# Nanobody substitutions against acetoacetate decarboxylase

The target was acetoacetate decarboxylase from Streptosporangiales.

Target sequence: MGEEARPALMLKVIPPKLLVPYLSGRRTFISGYVYRAQDCDHLATPADYVAALDLGFTGSELTPEVPELYILRWRAHDVDTYTVPYGPLMGGDWHDRPPFTGTGFTSSREHVIPQFHTMPMPIPAGAEIVHLTAAGARPFAVFDGLTWRPAG

Starting nanobody, numbered sequentially along the chain: EVQLVESGGGLVQPGGSLRLSCAASGRIVIIYYMGWYRQAPGKGRELVAGIDGLTGSTGYADSVKGRFTISRDNAKNTLYLQMNSLRPEDTAVYYCAFRVLLVEGGVFRLYDYWGQGTLVTVSS

Co-folded model of the target and the binder:
């Protein structure tokens, strides 16, 4: 595969309730609202991600004050899996709860990030989990195709 | 190996205060849950208070709401229980419990650990 055909790196902030299910192998798929990592390059802290991706909505487990996040990252080998979830104002008919906006972007005025959706898809081999704190991001785990392994 | 060490129990008069501590040692990857339980003589073990280790959300038994405060120090893997306005019916052995994620054999595994207990006696 040539370098110019390199798949986009995608990310999703793992909801706290799903972290242990992922790591223990009880949850085996990725689904829902996802983002390109390149569109998030300016985000550094847990608070940045929560604000920019509108993850602090009513009923969310996440707030801007959370001390840490775990972020799932993977290469998007099948682009047909991903759609832009347009609502009626953009000519689509998609309806959902937050963090859905219907505009194709996040709702933050300061952080306009393209928003994608995927139906349930298998976790690709080579997927990563990154541990993010105010001190920065550290590799946490790597998926070998069957099992999550500690990074390092 | 993970060990939980409680401290802070003792004898106190009704209306008094105590602060329990529970320090976790060992190579813990993630603390998923932390809680305080108590067992009075001849009774079953009951939940007193708990903290979700990932979100920090807390919960309390009705019998202690407004009098007890659960808190944690994530940097030290330590759980606290501040007990105010103590009553004779609070007399019990208090246990801390952690649900933790460890690495064993190159994989993540979930375990429950309990402390050995610390006695709290509320008596005049």
């Amino acid at each position: 595969m040539g370098e110019e055909a390199r798949p986009a790196l995608m990310l999703k902030v793992i909801p706290p309730k799903l972290l242990v299910p992922y790591l223990s192998g009880r949850r085996t798929f990725i689904s829902g609202y996802v983002y390109r990592a390149q569109d998030c390059d300016h985000l550094a802290t847990p608070a940045d991600y929560v604000a920019a991706l509108d993850l602090g909505f009513t009923g969310s487990e996440l707030t801007p004050e959370v001390p840490e996040l775990y972020i799932l990252r993977w290469r998007a080998h099948d682009v047909d899996t991903y759609t832009v979830p347009y609502g009626p104002l953009m000519g689509g008919d998609w309806h959902d709860r937050p963090p859905f906006t219907g505009t194709g972007f996040t709702s933050s005025r300061e952080h306009v990030i393209p928003q994608f959706h995927t139906m349930p898809m298998p976790i690709p081999a080579g997927a990563e989990i990154v541990h993010l704190t105010a001190a920065g991001a550290r590799p946490f785990a790597v998926f070998d195709g069957l099992t999550w392994r500690p990074a390092g | 190996e993970v060990q939980l060490v409680e401290s802070g129990g003792g004898l106190v008069q009704p209306g008094g205060s105590l602060r329990l501590s529970c320090a976790a040692s060992g190579r813990i990857v993630i603390i998923y849950y932390m809680g305080w339980y108590r067992q009075a003589p001849g009774k079953g073990r009951e939940l007193v208070a708990g903290i979700d280790g990932l979100t920090g959300s807390t919960g309390y038994a009705d019998s202690v709401k407004g009098r007890f405060t659960i808190s944690r120090d994530n940097a030290k893997n330590t759980l606290y229980l501040q007990m105010n306005s103590l009553r004779p019916e609070d007399t019990a052995v208090y246990y801390c419990a952690f649900r933790v994620l460890l690495v064993e054999g190159g994989v993540f595994r979930l375990y429950d650990y309990w402390g050995q207990g610390t006695l709290v006696t509320v008596s005049s």

All structures and outcomes here were predicted by a model, and none was measured in an experiment.

## Tyr32Lys + Leu101Phe

The candidate carrying Tyr32Lys + Leu101Phe ranked about level with the starting nanobody, which remained the parent sequence. In CDR1, lysine lay against target Val20 as tyrosine had. In CDR3, phenylalanine kept leucine's contact with target Leu23 and also reached Val20, while binder Leu110 lost its contact there. The gain and loss may have offset each other.

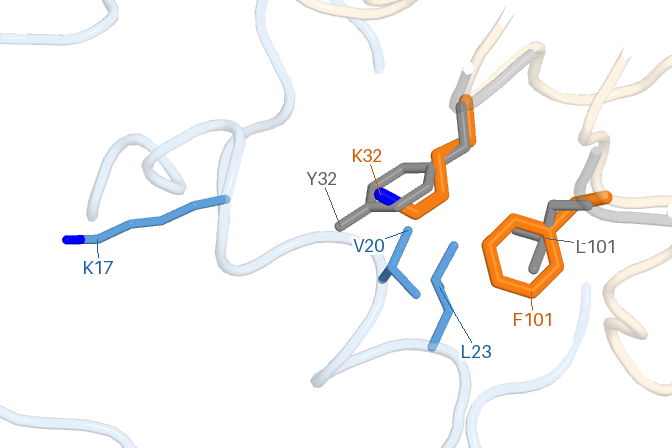
Tyr32Lys + Leu101Phe, with old side chains in gray, new ones in orange, and target Lys17, Val20 and Leu23 in blue. In every panel, a dashed line is a polar contact in that particular model; only those that persist from model to model count as bonds in the text.

## Phe108Trp

Phe108Trp was disfavored by the calculation. In the parent sequence, this CDR3 phenylalanine nestled among target Leu23, Phe140, Ala141, Trp148, Arg149 and Pro150, a largely nonpolar patch well suited to an aromatic ring. Tryptophan's larger ring may have fitted poorly, although the model could not place the candidate reliably.

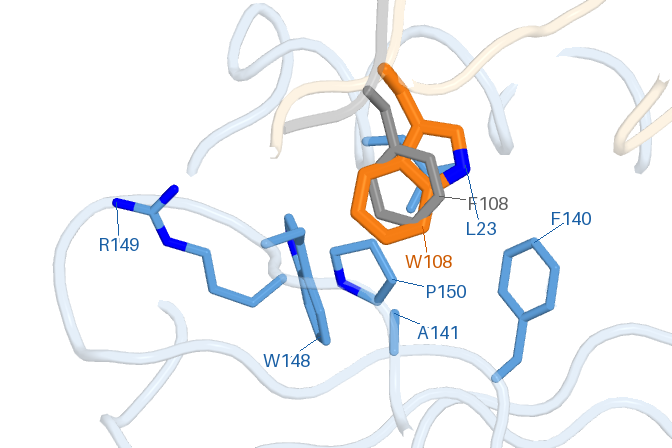
Phe108Trp among target Leu23, Phe140, Trp148 and Pro150.

## Val107Asn + Phe108Met

With Val107Asn + Phe108Met, the nanobody was far less likely to bind, by the model. A polar amide replaced the valine that had rested on target Thr147, and a flexible chain replaced the neighboring ring. No dependable arrangement emerged, and the effects of the two substitutions could not be separated.

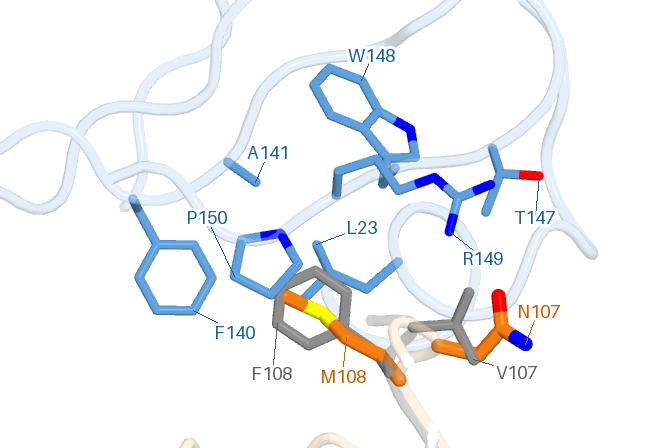
Val107Asn + Phe108Met overlaid on the parent's pose, near target Phe140, Thr147 and Trp148.

## Phe108Gly

Phe108Gly ranked far lower than the parent sequence. Glycine left no side chain to fill the space between target Leu23, Phe140 and Pro150, and the binding geometry became uncertain. As a single substitution, it suggested that the phenylalanine anchored the interface, though added loop flexibility may also have mattered.

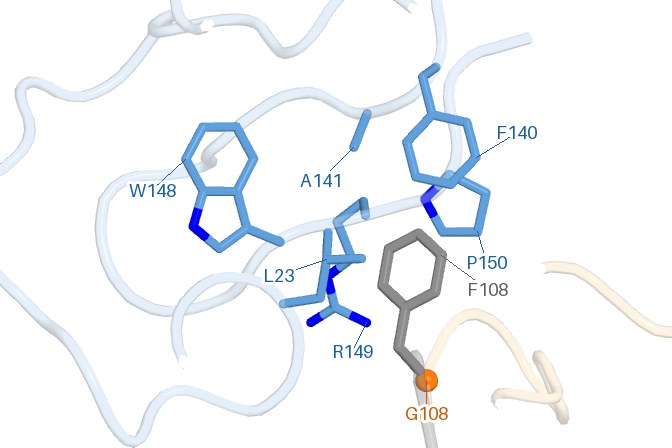
Phe108Gly superimposed on the parent's pose, with target Leu23, Phe140, Trp148 and Pro150.

## Ile30Val + Leu110Met

Ile30Val + Leu110Met was inferior by the score. Ile30 in CDR1 had touched target Leu19, Tyr70 and Phe140, while Leu110 in CDR3 had touched target Val20. Both replacements were still hydrophobic, so reach or shape may have been the issue, but the predicted complex was too uncertain to show this.

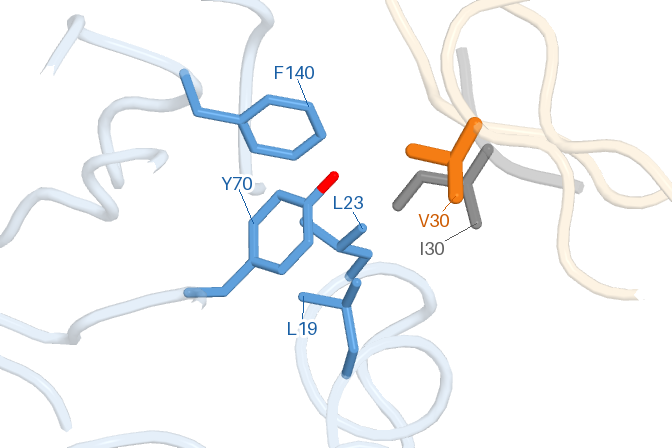
Ile30Val beside target Leu19, Leu23, Tyr70 and Phe140.

## Leu54Met

The calculation strongly favored Leu54Met, and this candidate became the parent sequence. Methionine at this CDR2 position met the same nonpolar target residues as leucine, Pro16 and Leu19. Elsewhere, binder Tyr32 gained target Pro21, while binder Ile30 and Thr55 lost target Phe140 and Pro16, respectively. These small shifts did not explain so large a gain.

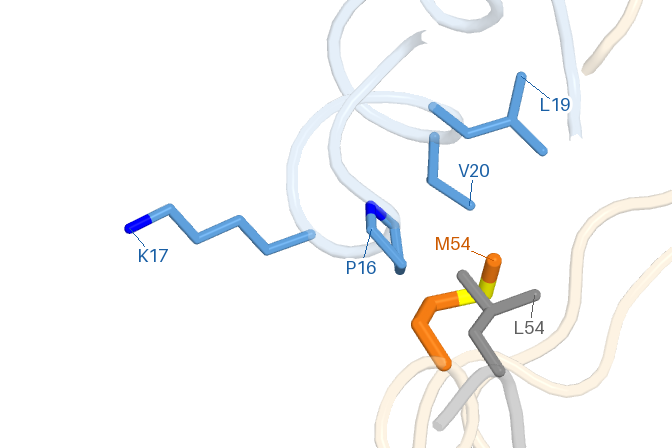
Leu54Met next to target Pro16, Lys17, Leu19 and Val20.

## Thr55Asn + Val107Tyr

Thr55Asn + Val107Tyr ranked lower than the new parent sequence. In CDR2, asparagine formed a hydrogen bond to target Glu61, against which threonine had simply rested. Binder Val107 had only grazed the target in this parent, whereas tyrosine lay against target Thr147 and Arg149 and hydrogen-bonded to the arginine. The new bonds may not have repaid the cost of removing polar groups from water.

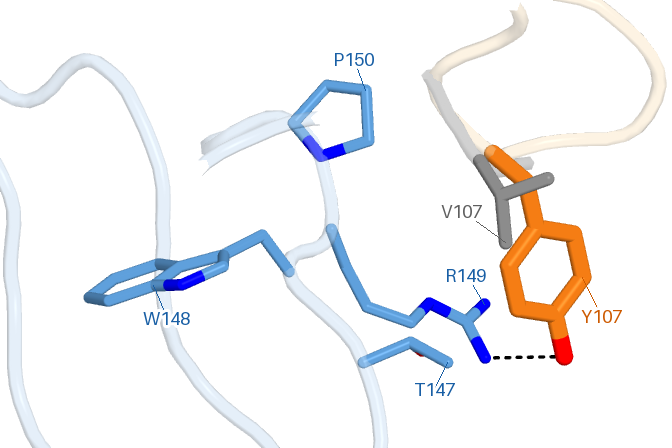
Val107Tyr alongside target Thr147, Trp148, Arg149 and Pro150.

## Tyr32Thr + Gly106Ser

Tyr32Thr + Gly106Ser made binding less likely, by the model. Tyrosine had spanned target Val20 and Pro21, but the shorter threonine reached only Val20. In CDR3, serine preserved glycine's backbone hydrogen bond to target Arg149. Either the lost packing or the loss of glycine's backbone freedom could have been responsible.

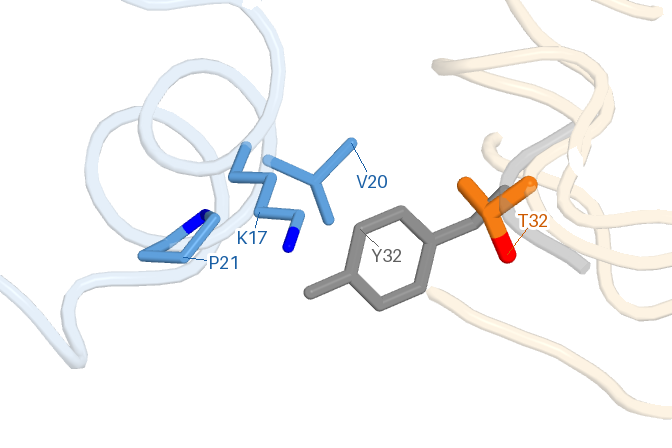
Tyr32Thr near target Lys17, Val20 and Pro21.

## Ile30Ala

Ile30Ala was inferior to the parent sequence by the score. Isoleucine had leaned on target Leu19 and Val20 in this parent, while alanine only brushed Val20. Binder Val29 also lost target Phe140, although binder Met54 picked up target Val20. Position 30 appeared to need a larger hydrophobic side chain, consistent with the earlier candidate containing Ile30Val.

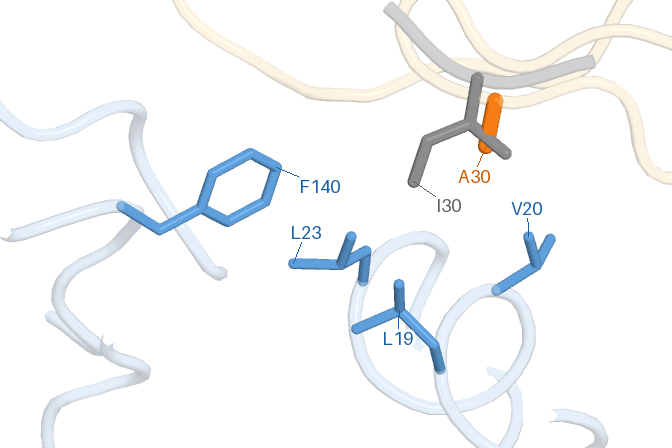
Ile30Ala with target Leu19, Val20, Leu23 and Phe140.

## Leu110Pro + Asp112Lys

Leu110Pro + Asp112Lys ranked higher, and both CDR3 substitutions were carried forward. Proline contacted target Ser24 where leucine had contacted Val20, and neither aspartate nor lysine at position 112 touched the target consistently. Binder Val107 settled against target Thr147, while binder Tyr32 lost target Pro21. Proline may have stiffened the loop in a useful shape, but an indirect effect of the charge reversal was also possible.

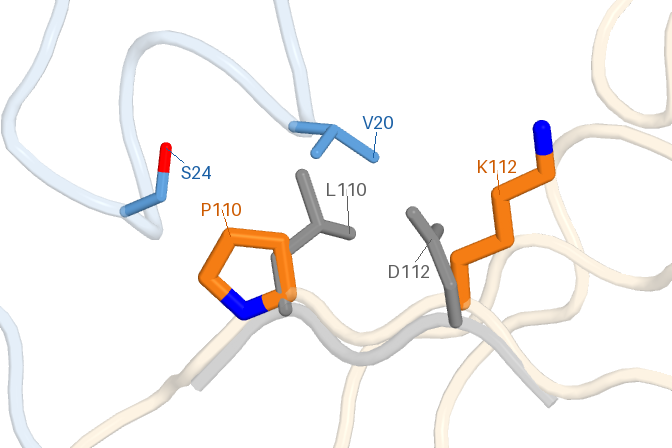
Leu110Pro + Asp112Lys, shown with target Val20 and Ser24.

## Leu101Met + Phe108Asp

Leu101Met + Phe108Asp was heavily disfavored by the calculation. Both original side chains had contacted target Leu23, and the model found no convincing placement after the change. Putting a small, charged aspartate into the ring's mostly nonpolar site was probably costly despite nearby target Arg149, though methionine's share was unknown.

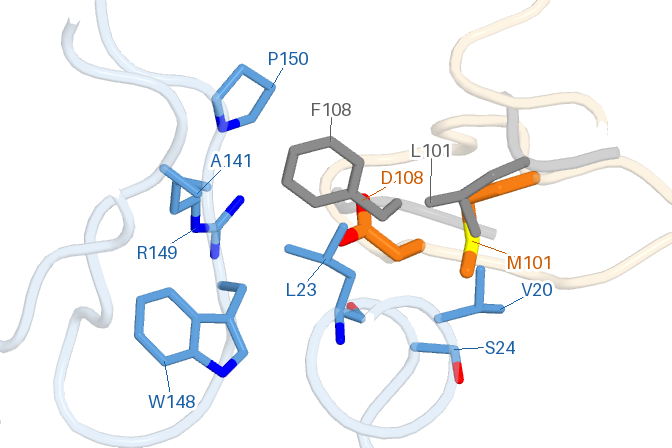
Leu101Met + Phe108Asp overlaid on the parent's pose, near target Val20, Leu23, Trp148 and Arg149.

## Met54Leu + Leu101Val

Met54Leu + Leu101Val was superior by the score and gave the next parent sequence. The restored leucine kept methionine's contacts with target Pro16 and Leu19, while position 101 shifted from target Leu23 to Val20. Binder Ile30 and Thr55 regained target Phe140 and Pro16, respectively, and binder Asp52 came close to target Glu61, a potentially repulsive pairing.

Because methionine had earlier been preferred at position 54, the valine may have supplied the gain, or that preference may have changed with the altered CDR3. No candidate distinguished these explanations.

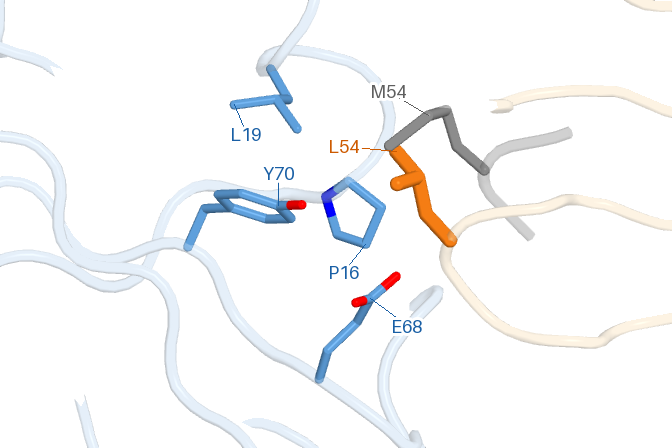
Met54Leu beside target Pro16, Leu19, Glu68 and Tyr70.

## Leu54Trp + Phe108Tyr

Leu54Trp + Phe108Tyr ranked far below the parent sequence. Tryptophan retained target Pro16 and Leu19 and added Tyr70, but binder Ile30 and Thr55 lost their recently regained contacts. Tyrosine hydrogen-bonded to the backbone of target Phe140 and still touched Leu23, Phe140 and Pro150, yet lost Ala141, Trp148 and Arg149. Its hydroxyl may have displaced the ring, and tryptophan's bulk may have disturbed its own neighbors.

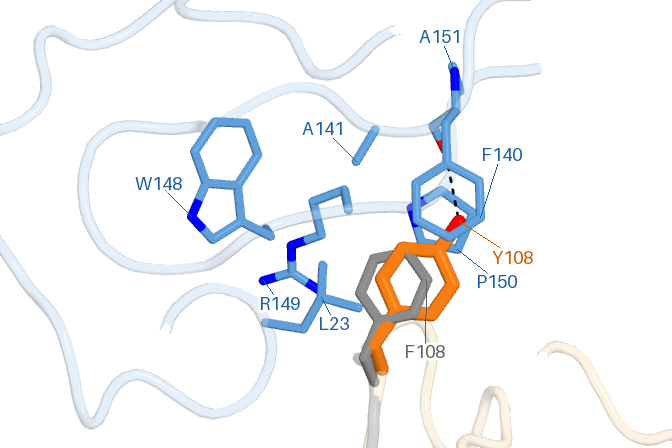
Phe108Tyr among target Leu23, Phe140, Ala141, Trp148 and Pro150.

## Gly106Tyr + Phe108Glu

The Gly106Tyr + Phe108Glu candidate was much less likely to bind, by the model. Glycine's backbone had hydrogen-bonded to target Arg149, beside the phenylalanine's site, and the new contacts could not be assigned with confidence. Glutamate plausibly carried the same burial penalty as aspartate, while tyrosine may have strained the loop.

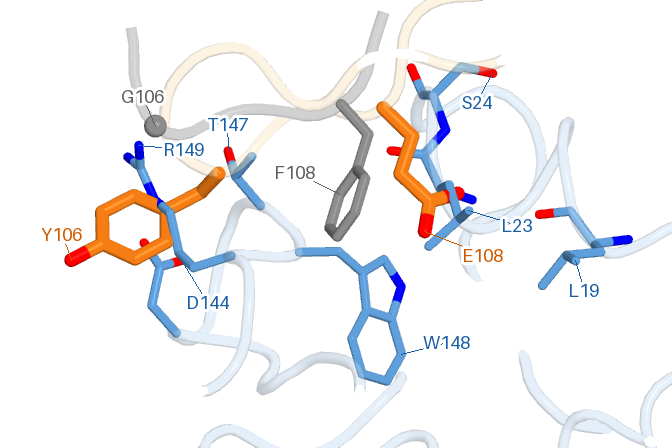
Gly106Tyr + Phe108Glu superimposed on the parent's pose, with target Leu23, Thr147, Trp148 and Arg149.

## Leu54Tyr + Phe108Leu

Leu54Tyr + Phe108Leu was far inferior by the score. Tyrosine kept the contacts with target Pro16 and Leu19. Leucine at position 108 made a backbone-to-backbone hydrogen bond with target Trp148, but its packing shrank to Phe140 and Pro150. Binder Val101 gained target Leu23, and binder Val107 lost target Thr147. Hydrophobicity alone seemed insufficient to replace the flat ring, although the change at position 54 could also have contributed.

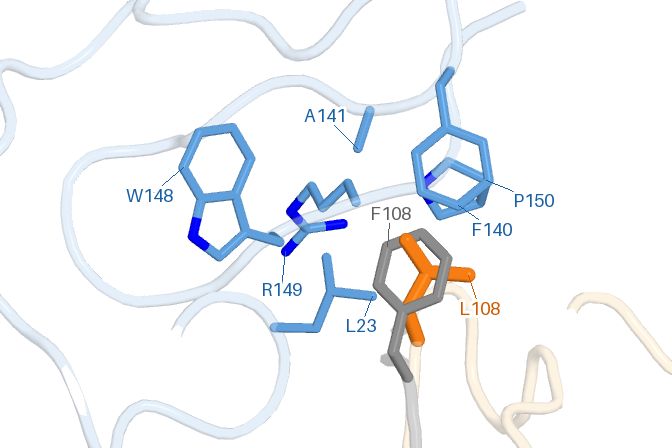
Phe108Leu with target Leu23, Phe140, Trp148 and Pro150.

## The final design and what the predictions favored

The best design was the Met54Leu + Leu101Val candidate, which differed from the start by Leu101Val + Leu110Pro + Asp112Lys. It ranked far higher than the starting nanobody, and its interface was predicted with confidence.

Final sequence: EVQLVESGGGLVQPGGSLRLSCAASGRIVIIYYMGWYRQAPGKGRELVAGIDGLTGSTGYADSVKGRFTISRDNAKNTLYLQMNSLRPEDTAVYYCAFRVVLVEGGVFRPYKYWGQGTLVTVSS

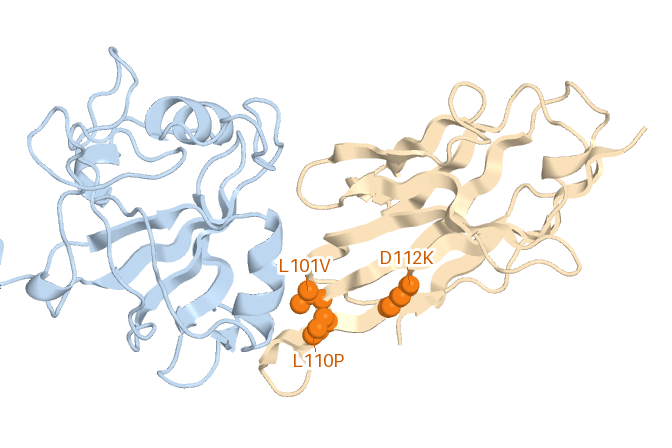
The final complex, with the target in pale blue, the binder in pale orange, and Leu101Val + Leu110Pro + Asp112Lys as orange spheres.

Above all, the predictions favored phenylalanine at binder position 108, set among target Leu23, Phe140, Ala141, Trp148, Arg149 and Pro150. Every candidate that replaced it ranked lower, although only tryptophan and glycine were tested alone. Around it, binder Val103 and Val107 covered target Pro150, Thr147 and Arg149, and binder Gly106 supplied a backbone hydrogen bond to that arginine.

The predictions also favored mostly nonpolar packing on and beside the target helix spanning Pro16 to Ser24. On the binder, this meant isoleucine at 30, leucine or methionine at 54 depending on context, and a long side chain such as tyrosine at 32. Binder Val101 and Pro110 faced the same helix, but they and Lys112 were favored only as parts of paired substitutions.

By the model, the changes to avoid were shrinking binder Ile30 and making position 108 smaller, larger, polar or charged. Aromatic residues at binder position 54 remained unresolved because they always came with the loss of Phe108. Extra hydrogen bonds were not enough on their own, since every candidate that gained one ranked below its parent sequence.